# Nanobody replacements against a sigma-70 region 4 domain

The target is the RNA polymerase sigma factor 70 region 4 type 2 domain-containing protein from Planctomycetes bacterium RBG_19FT_COMBO_48_8.

Target sequence: MVEEISQRINNAMAHLPYEQQEVVIMHLQGELKFKEIAKAQGVSVGTVQSRYLYGLRKLRSLLNGEMEK

Starting nanobody, numbered sequentially rather than by an antibody scheme: QVQLVESGGGLVQTGGSLRLSCAASGRTSLILATGWFRQAPGKEREFVSSILKYGGGAFYANSVKGRFTISRDNAKNTVYLQMNSLKAEDTAVYYCAALGFNIEPGLVKLFTYYWGQGTQVTVSS

This is the structural model for those sequences.
């Protein structure tokens, strides 16, 4: 059960575009603020916010699809 | 659950290189990403680098881009940090950390963190 969910999350992470992977990992694991990530990626804070939201929505959508059955 | 053991720290001169290793054991199937943090005396812990377990994504703090390279060998459950062009500012205790899936009850926190004991890196002029 837990290993199946972990495998699905790993698969979903691997399928995100790189810039979304980077924002998700840097913010969640690295504890970087969006302004710091924006400087690292060379984009606006608004772009970083969008990348984070899209990445999280994709992951959450996969988890919700499993739980709605 | 997951245990992380760092190695490869030491004393090195400015401009030198070191390679850190982080060996994972236990329920390594729960790992999503493994990386490195560092903490110098009197300072807050800071992110250095991380790599996804699958898919090849690797990420770096601005302060180390171009100098540090993270890699992994999944057959050995080991992540490496190659540190080149070392500066005095890189002096710190380096911690291996893994972001993993939380196996505790409930859905409030799906992720948890596993930490190694730390290895000292000292860069002298």

Every structure and outcome here comes from computation, and none from measurement.

## CDR3 and the end of CDR2

Problem 1. Does Thr112→Glu improve the nanobody's predicted recognition of the target?

Solution. Yes, predicted recognition improves, and Glu112 enters the baseline. Neither side chain at this CDR3 position steadily touches the target, and binder Arg27 loses its salt bridge to target Glu3, so the contacts do not explain the gain.

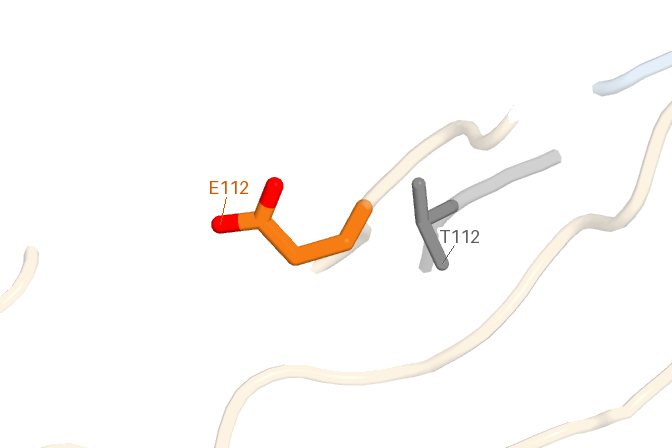
Thr112→Glu, with no target residue near enough to draw; close-ups show old side chains in gray, new ones in orange and target residues in blue. Here and below, any dashes link polar atoms that lie close in one sampled model; the text follows the consensus of the predictions, so the two can differ.

Problem 2. Can I order Phe59→Met + Ile103→Met without worrying about losing binding?

Solution. No, predicted binding drops sharply, and the complex cannot be modelled reliably. In the baseline, CDR2's Phe59 lies against target Tyr18, Gln21, Glu22 and Ile25, while CDR3's Ile103 meets target Val2. Flexible methionine may replace the flat ring poorly, but either replacement could be responsible.

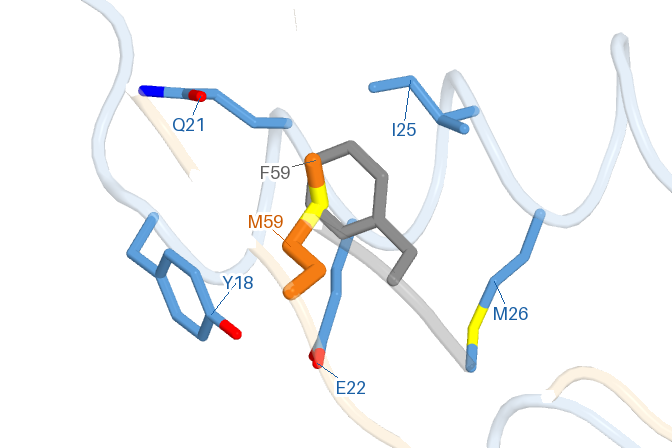
Phe59→Met with target Tyr18, Gln21, Glu22, Ile25 and Met26.

Problem 3. Is Ala58→Thr + Val108→Ile + Tyr113→Ser expected to bind better or worse than the baseline?

Solution. Better; predicted binding improves, and all three carry forward. In CDR3, Tyr113 hydrogen-bonded to the backbone of target Leu28, whereas the smaller Ser113 rests against target Gln29 and hydrogen-bonds to Glu31. Thr58 only grazes target Tyr18, losing alanine's backbone hydrogen bond, and position 108 has no steady contact either way. Serine's new bond may help, though its contribution is not isolated.

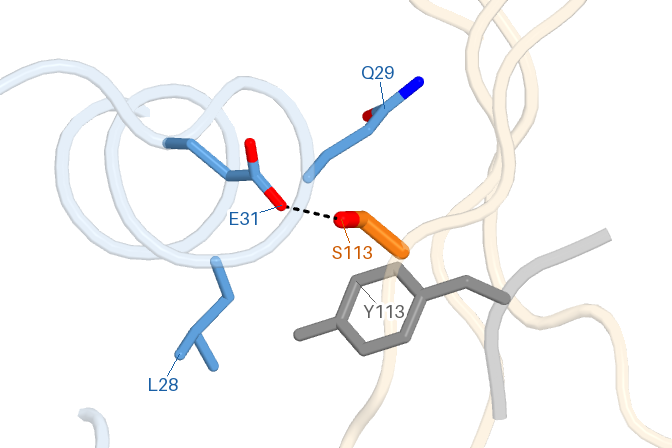
Tyr113→Ser with target Leu28, Gln29 and Glu31.

## Around target Asn10 and Gln29

Problem 4. If the baseline acquires Gly55→Val, which way would predicted binding move?

Solution. Probably nowhere, so the baseline stays. Valine gives CDR2 contacts with target Asn10 and Asn11 that glycine lacked, while binder Phe101 loses touch with target Val2 and Leu63. These changes may cancel.

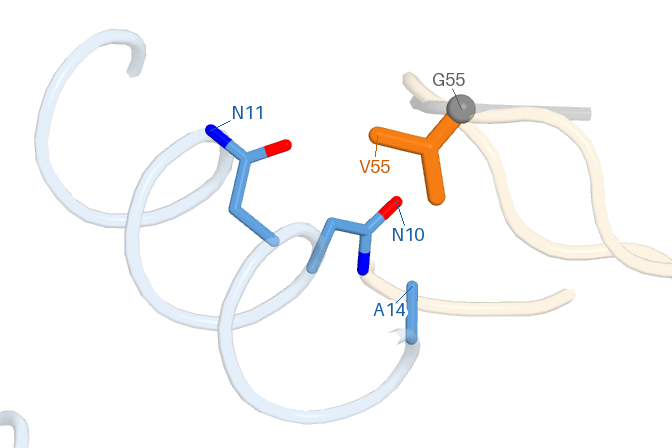
Gly55→Val with target Asn10, Asn11 and Ala14.

Problem 5. Does Ile31→Tyr + Ser113→Arg improve predicted recognition?

Solution. No, predicted recognition becomes much worse. CDR1's Ile31 only brushed target Ser6, whereas Tyr31 makes a backbone hydrogen bond to Asn10. Arg113 replaces serine's bond to target Glu31 with a salt bridge and also bonds to the Leu28 backbone. Both look attractive, but binder Leu32 loses its hold on target Ser6 and Asn10. The larger side chains may shift how the nanobody sits.

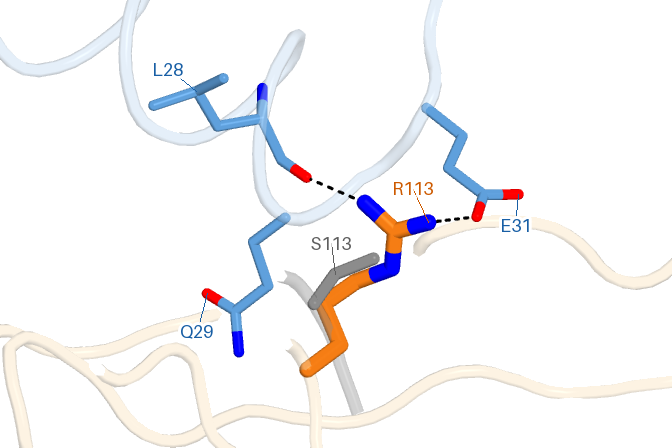
Ser113→Arg with target Leu28, Gln29 and Glu31.

Problem 6. Can I order Ser50→Arg + Ile103→Pro and expect to keep binding?

Solution. No, predicted binding falls steeply, with no dependable arrangement of the two chains. CDR2's Ser50 hydrogen-bonded to target Gln29, and Ile103 touched target Ile5. Arginine may be too long for serine's place, or proline may distort CDR3.

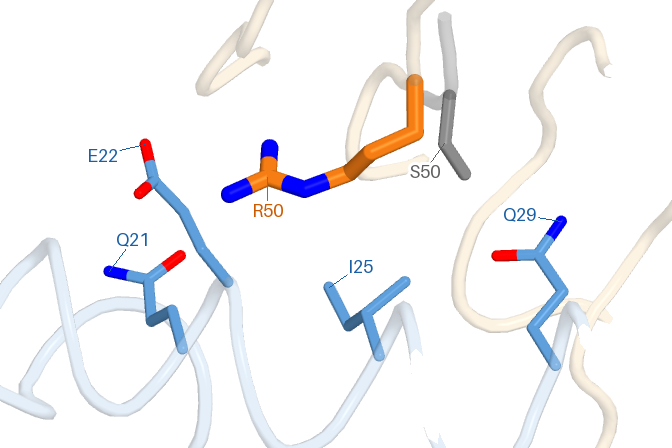
Ser50→Arg with target Gln21, Glu22, Ile25 and Gln29.

Problem 7. Should Ile31→Thr + Ser50→Glu + Phe101→Leu bind better or worse than the baseline?

Solution. Far worse, by prediction, and its placement is uncertain. Binder Ile31 contributed little contact, but Ser50 bonded to target Gln29, and CDR3's Phe101 spanned target Val2, Ile5, Ser6, Ile9 and Leu63. Leucine may cover that largely hydrophobic patch less well, and glutamate may crowd Gln29. This trial cannot separate the effects.

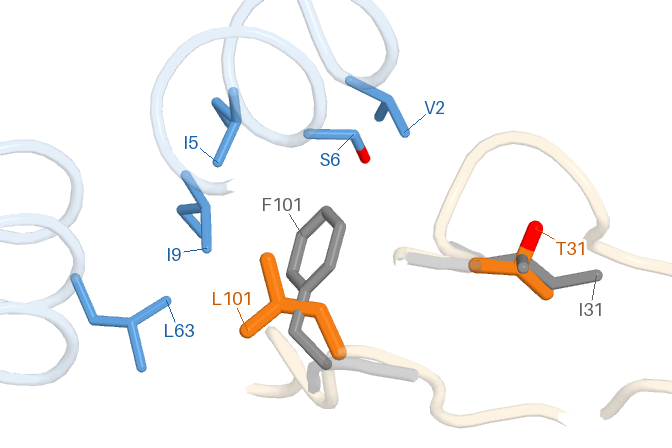
Phe101→Leu + Ile31→Thr with target Val2, Ile5, Ser6, Ile9 and Leu63.

Problem 8. Suppose the baseline gains Leu32→Ile. Where would predicted binding go?

Solution. It most likely stays flat, and Leu32 remains. In CDR1, isoleucine keeps the contact with target Ile9 and the backbone hydrogen bond to Asn10. It gives up target Ser6, as does binder Ser29, apparently at little cost.

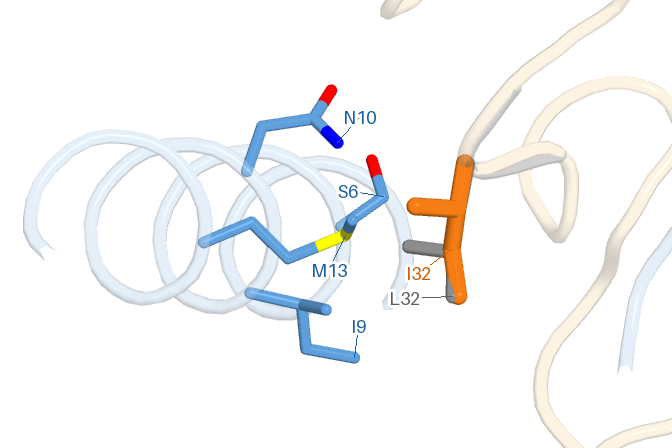
Leu32→Ile with target Ser6, Ile9, Asn10 and Met13.

Problem 9. Is Tyr54→Asn + Asn102→Lys predicted to improve recognition?

Solution. No, predicted recognition worsens. CDR2's Tyr54 lies along target Glu3, Ser6, Gln7 and Asn10, hydrogen-bonding to Glu3 and, through the backbone, to Asn10. Asn54 merely touches Asn10. In CDR3, Lys102 loses asparagine's faint contacts with target Leu63 and Met67. The missing ring is the likelier cause, though unproven.

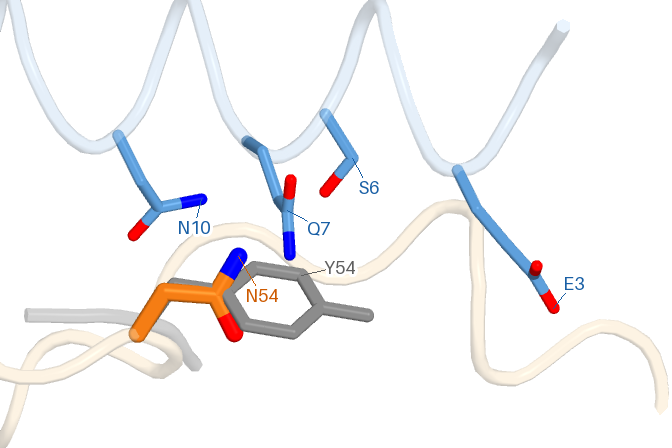
Tyr54→Asn with target Glu3, Ser6, Gln7 and Asn10.

Problem 10. Can I order Lys53→Met without risking binding?

Solution. No, binding is expected to drop. CDR2's Lys53 made a backbone hydrogen bond to target Asn10, which Met53 scarcely reaches, and binder Tyr54 loses its grip on target Glu3. Lysine's positive charge may help hold this loop near the acidic Glu3.

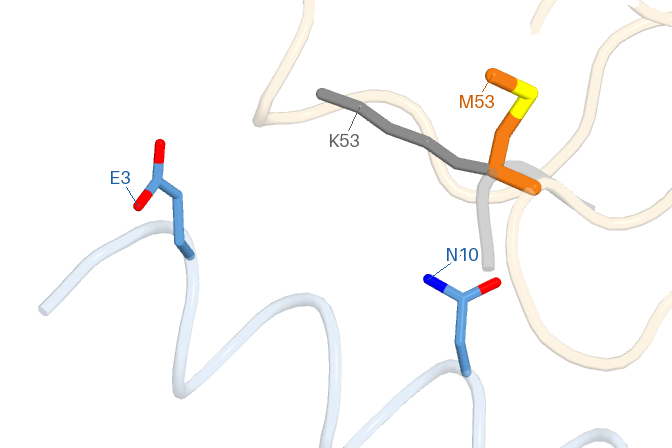
Lys53→Met with target Glu3 and Asn10.

## The target's leucines and first helix

Problem 11. Would Leu99→Asp + Phe111→Asp be predicted to bind better or worse?

Solution. Much worse; predicted binding collapses, and no trustworthy complex emerges. In CDR3, Leu99 sat against target Leu28 and Gln29, and Phe111 against target Leu28, Leu56, Leu59 and Leu63. Burying negative charges among leucines is usually costly, which could explain the result, although neither aspartate is tested alone.

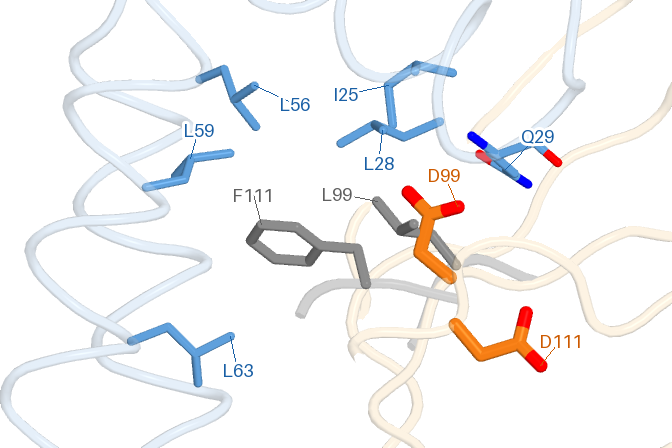
Phe111→Asp + Leu99→Asp, laid onto the earlier design's pose, with target Ile25, Leu28, Gln29, Leu56, Leu59 and Leu63.

Problem 12. If the baseline takes on Asn102→Asp + Ser113→Asp, which way would predicted binding move?

Solution. Downward, most likely by a lot. Neither aspartate steadily touches the target. Binder Asn102 had only marginal contacts, but Ser113 touched target Gln29 and bonded to Glu31. Repulsion between Asp113 and that glutamate is a plausible contributor.

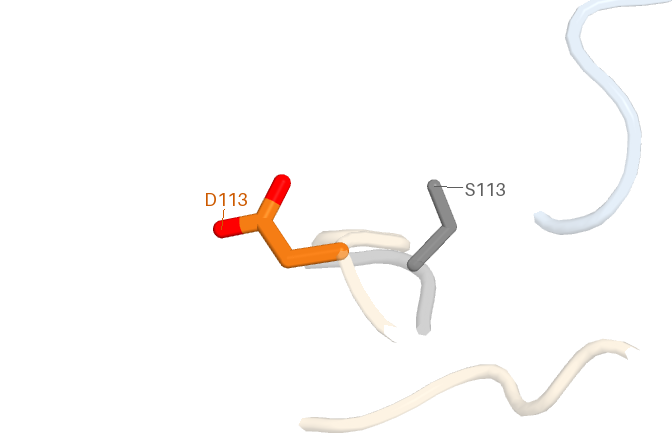
Ser113→Asp, with the old binder laid onto the new pose and no target residue near enough to draw.

Problem 13. Does Tyr54→His improve predicted recognition?

Solution. No; predicted recognition is about the same, and Tyr54 stays. Histidine preserves the contacts with target Glu3, Ser6, Gln7 and Asn10, including both hydrogen bonds. It adds a bond to Ser6, while binder Ser29 loses one. Either polar aromatic ring seems to suit this stretch of helix.

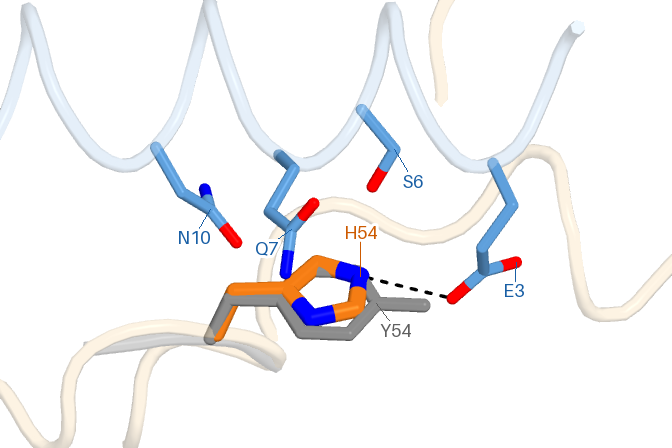
Tyr54→His with target Glu3, Ser6, Gln7 and Asn10.

Problem 14. Can I order Ile103→Leu + Phe111→Gly without worrying about losing binding?

Solution. Yes, predicted binding improves, and both join the baseline. Leu103 keeps isoleucine's contact with target Ile5. Gly111 abandons phenylalanine's cluster of target leucines, only skimming Leu28, but binder Ile108 now meets target Ile5 and Ile9. Removing the ring may let CDR3 settle differently, although the credit cannot be divided between the replacements.

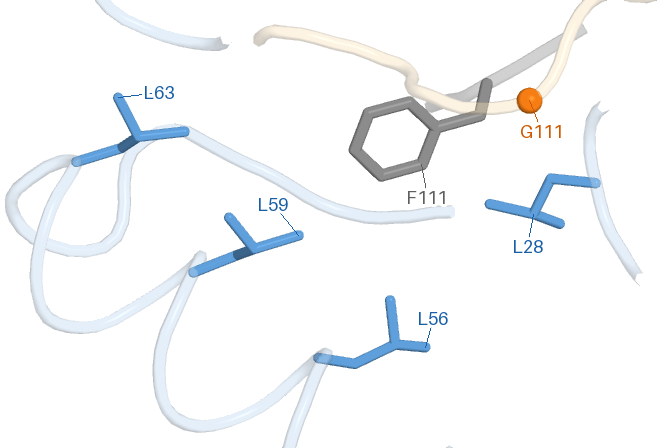
Phe111→Gly with target Leu28, Leu56, Leu59 and Leu63.

Problem 15. Is Thr58→Ala + Leu103→Ile + Gly111→Gln expected to bind better or worse than the baseline?

Solution. Worse; predicted binding drops. Restoring the starting residues at binder positions 58 and 103 changes little locally: one still grazes target Tyr18, and the other touches Ile5. Gln111 has no steady contact, and binder Ile108 loses target Ile5. Glycine may allow a loop shape that glutamine disfavors, but this remains an inference.

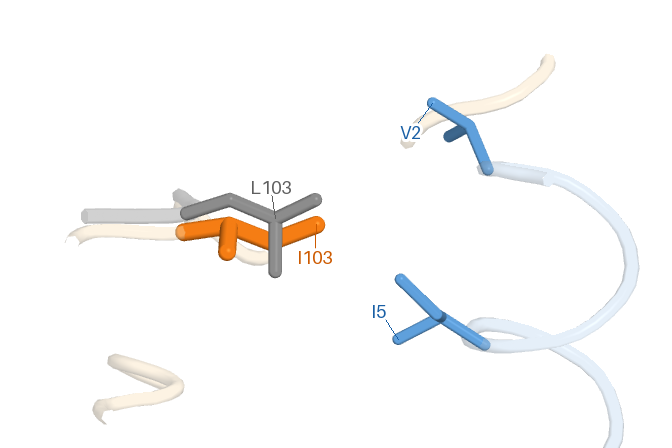
Leu103→Ile with target Val2 and Ile5.

## CDR3 contacts and the CDR2 tip

Problem 16. With Phe101→Pro + Lys109→Arg + Ser113→Thr, where would predicted binding go?

Solution. Steeply downward, most likely. Binder Phe101 covered target Val2, Ile5, Ser6 and Ile9, while proline hardly reaches Ser6. Arg109 loses lysine's contact with target Glu68, and Thr113 loses serine's contacts with target Gln29 and Glu31. Any of these losses could contribute; even conservative replacements do not preserve the contacts in this combination.

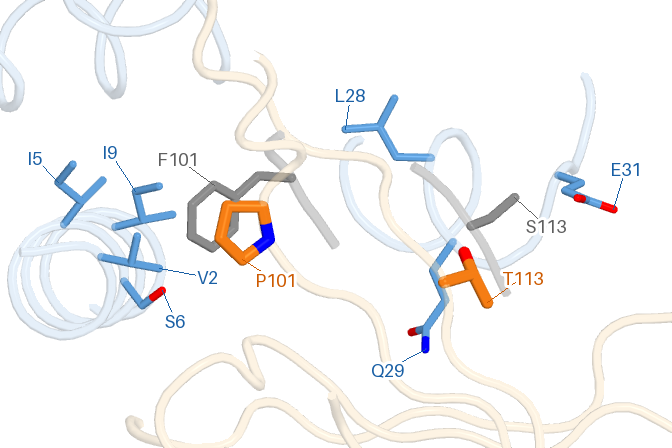
Phe101→Pro + Ser113→Thr with target Val2, Ile5, Ser6, Ile9, Leu28, Gln29 and Glu31.

Problem 17. Does Thr58→Ser + Leu110→Ile + Ser113→Trp improve predicted recognition?

Solution. No, predicted recognition is far worse. Binder Ser58 gains a backbone hydrogen bond to target Tyr18. However, Ile110 loses leucine's contacts with target Leu28 and Met67 and its backbone pairing with Glu68. Trp113 leans on target Leu28 and Gln29 without serine's bond to Glu31. Isoleucine's branching or tryptophan's bulk may unsettle CDR3.

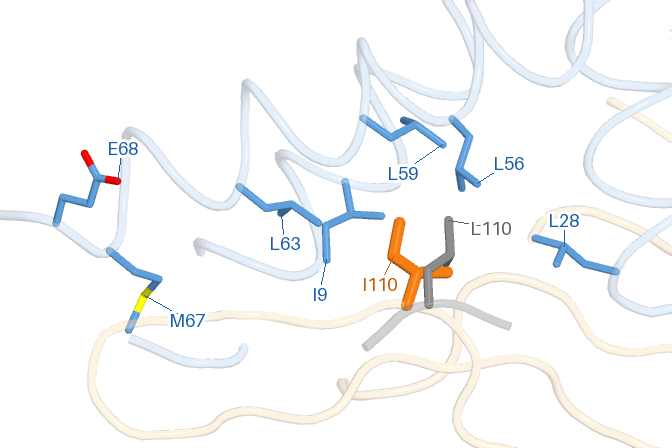
Leu110→Ile with target Ile9, Leu28, Leu56, Leu59, Leu63, Met67 and Glu68.

Problem 18. Can I order Tyr54→Lys + Gly106→Gln and expect binding to hold?

Solution. No, predicted binding drops. Binder Lys54 touches target Asn10 and hydrogen-bonds to Asn11, leaving tyrosine's contacts with Glu3, Ser6 and Gln7 behind. CDR3's Gln106 loses glycine's slight contact with target Glu66. The result fits a preference for a ring at 54, though Gln106 may share the blame.

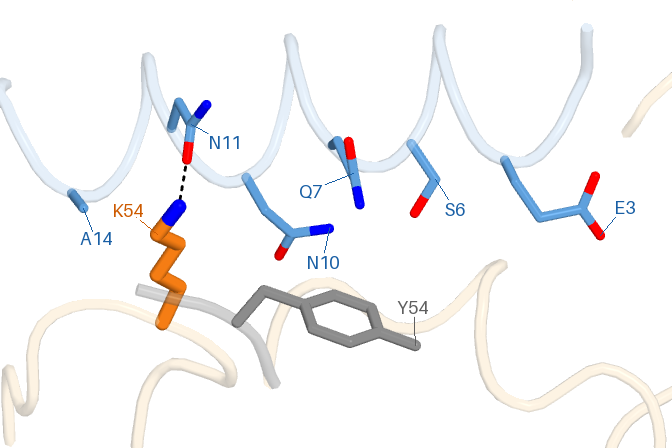
Tyr54→Lys with target Glu3, Ser6, Gln7, Asn10, Asn11 and Ala14.

Problem 19. Should Ala97→Val + Leu99→Ser bind better or worse than the baseline?

Solution. Much worse, by prediction. In CDR3, Val97 keeps alanine's backbone hydrogen bond to target Gln29 and also presses against it. Ser99 retains Gln29 but loses target Leu28. Binder Phe37 and Ser113 both lose Gln29, and Ser113 no longer bonds to target Glu31. Crowding at 97 or lost hydrophobic cover at 99 may rearrange this site.

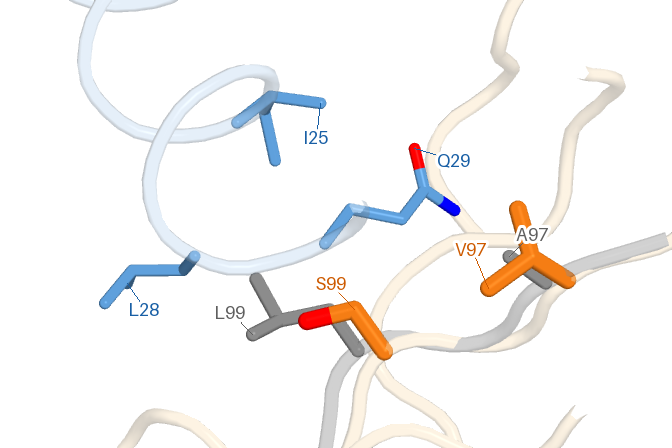
Leu99→Ser + Ala97→Val with target Ile25, Leu28 and Gln29.

## The whole interface

The best design comes from trial 14 and carries Ala58→Thr + Ile103→Leu + Val108→Ile + Phe111→Gly + Thr112→Glu + Tyr113→Ser. It is predicted to bind far better than the start, with a confidently modelled interface.

Final sequence: QVQLVESGGGLVQTGGSLRLSCAASGRTSLILATGWFRQAPGKEREFVSSILKYGGGTFYANSVKGRFTISRDNAKNTVYLQMNSLKAEDTAVYYCAALGFNLEPGLIKLGESYWGQGTQVTVSS

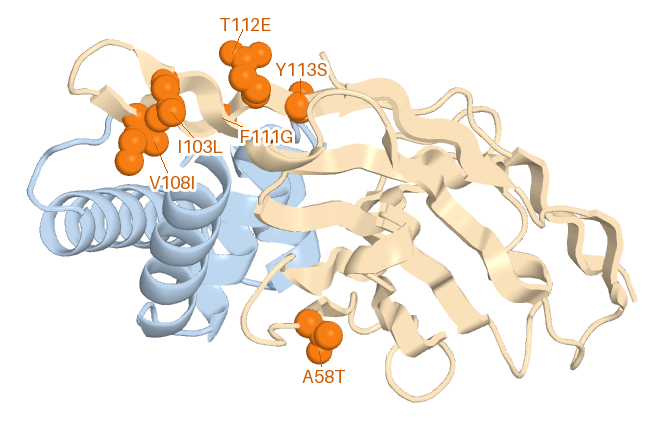
The final complex, with the target in pale blue, the binder in pale orange and side chains that differ from the start as orange spheres.

Along the target's first helix, the predictions favor hydrophobic cover for Val2, Ile5 and Ile9, supplied by binder Phe101, Leu103, Ile108 and either leucine or isoleucine at 32. Target Glu3 and Asn10 suit binder Lys53, which forms a salt bridge to Glu3 in the final model, and tyrosine or histidine at 54.

Around target Gln29 and Glu31, they favor small binder residues that hydrogen-bond: Ser50, Ser113 and, through the backbone, Ala97. Binder Phe37, Phe47, Phe59 and Leu99 provide the surrounding nonpolar surface. Binder Ile108 and Leu110 pair their backbones with the target's tail at Glu66 and Glu68, while Gly111 and Glu112 are favored despite little or no direct contact.

The predictions discourage long charged side chains at binder position 50, departures from serine at 113, aspartates facing the target's leucines, and removal of the rings at 54, 59 or 101. These warnings rest on combined replacements, so they are less certain for any one position than the preference for lysine over methionine at 53, which is tested alone.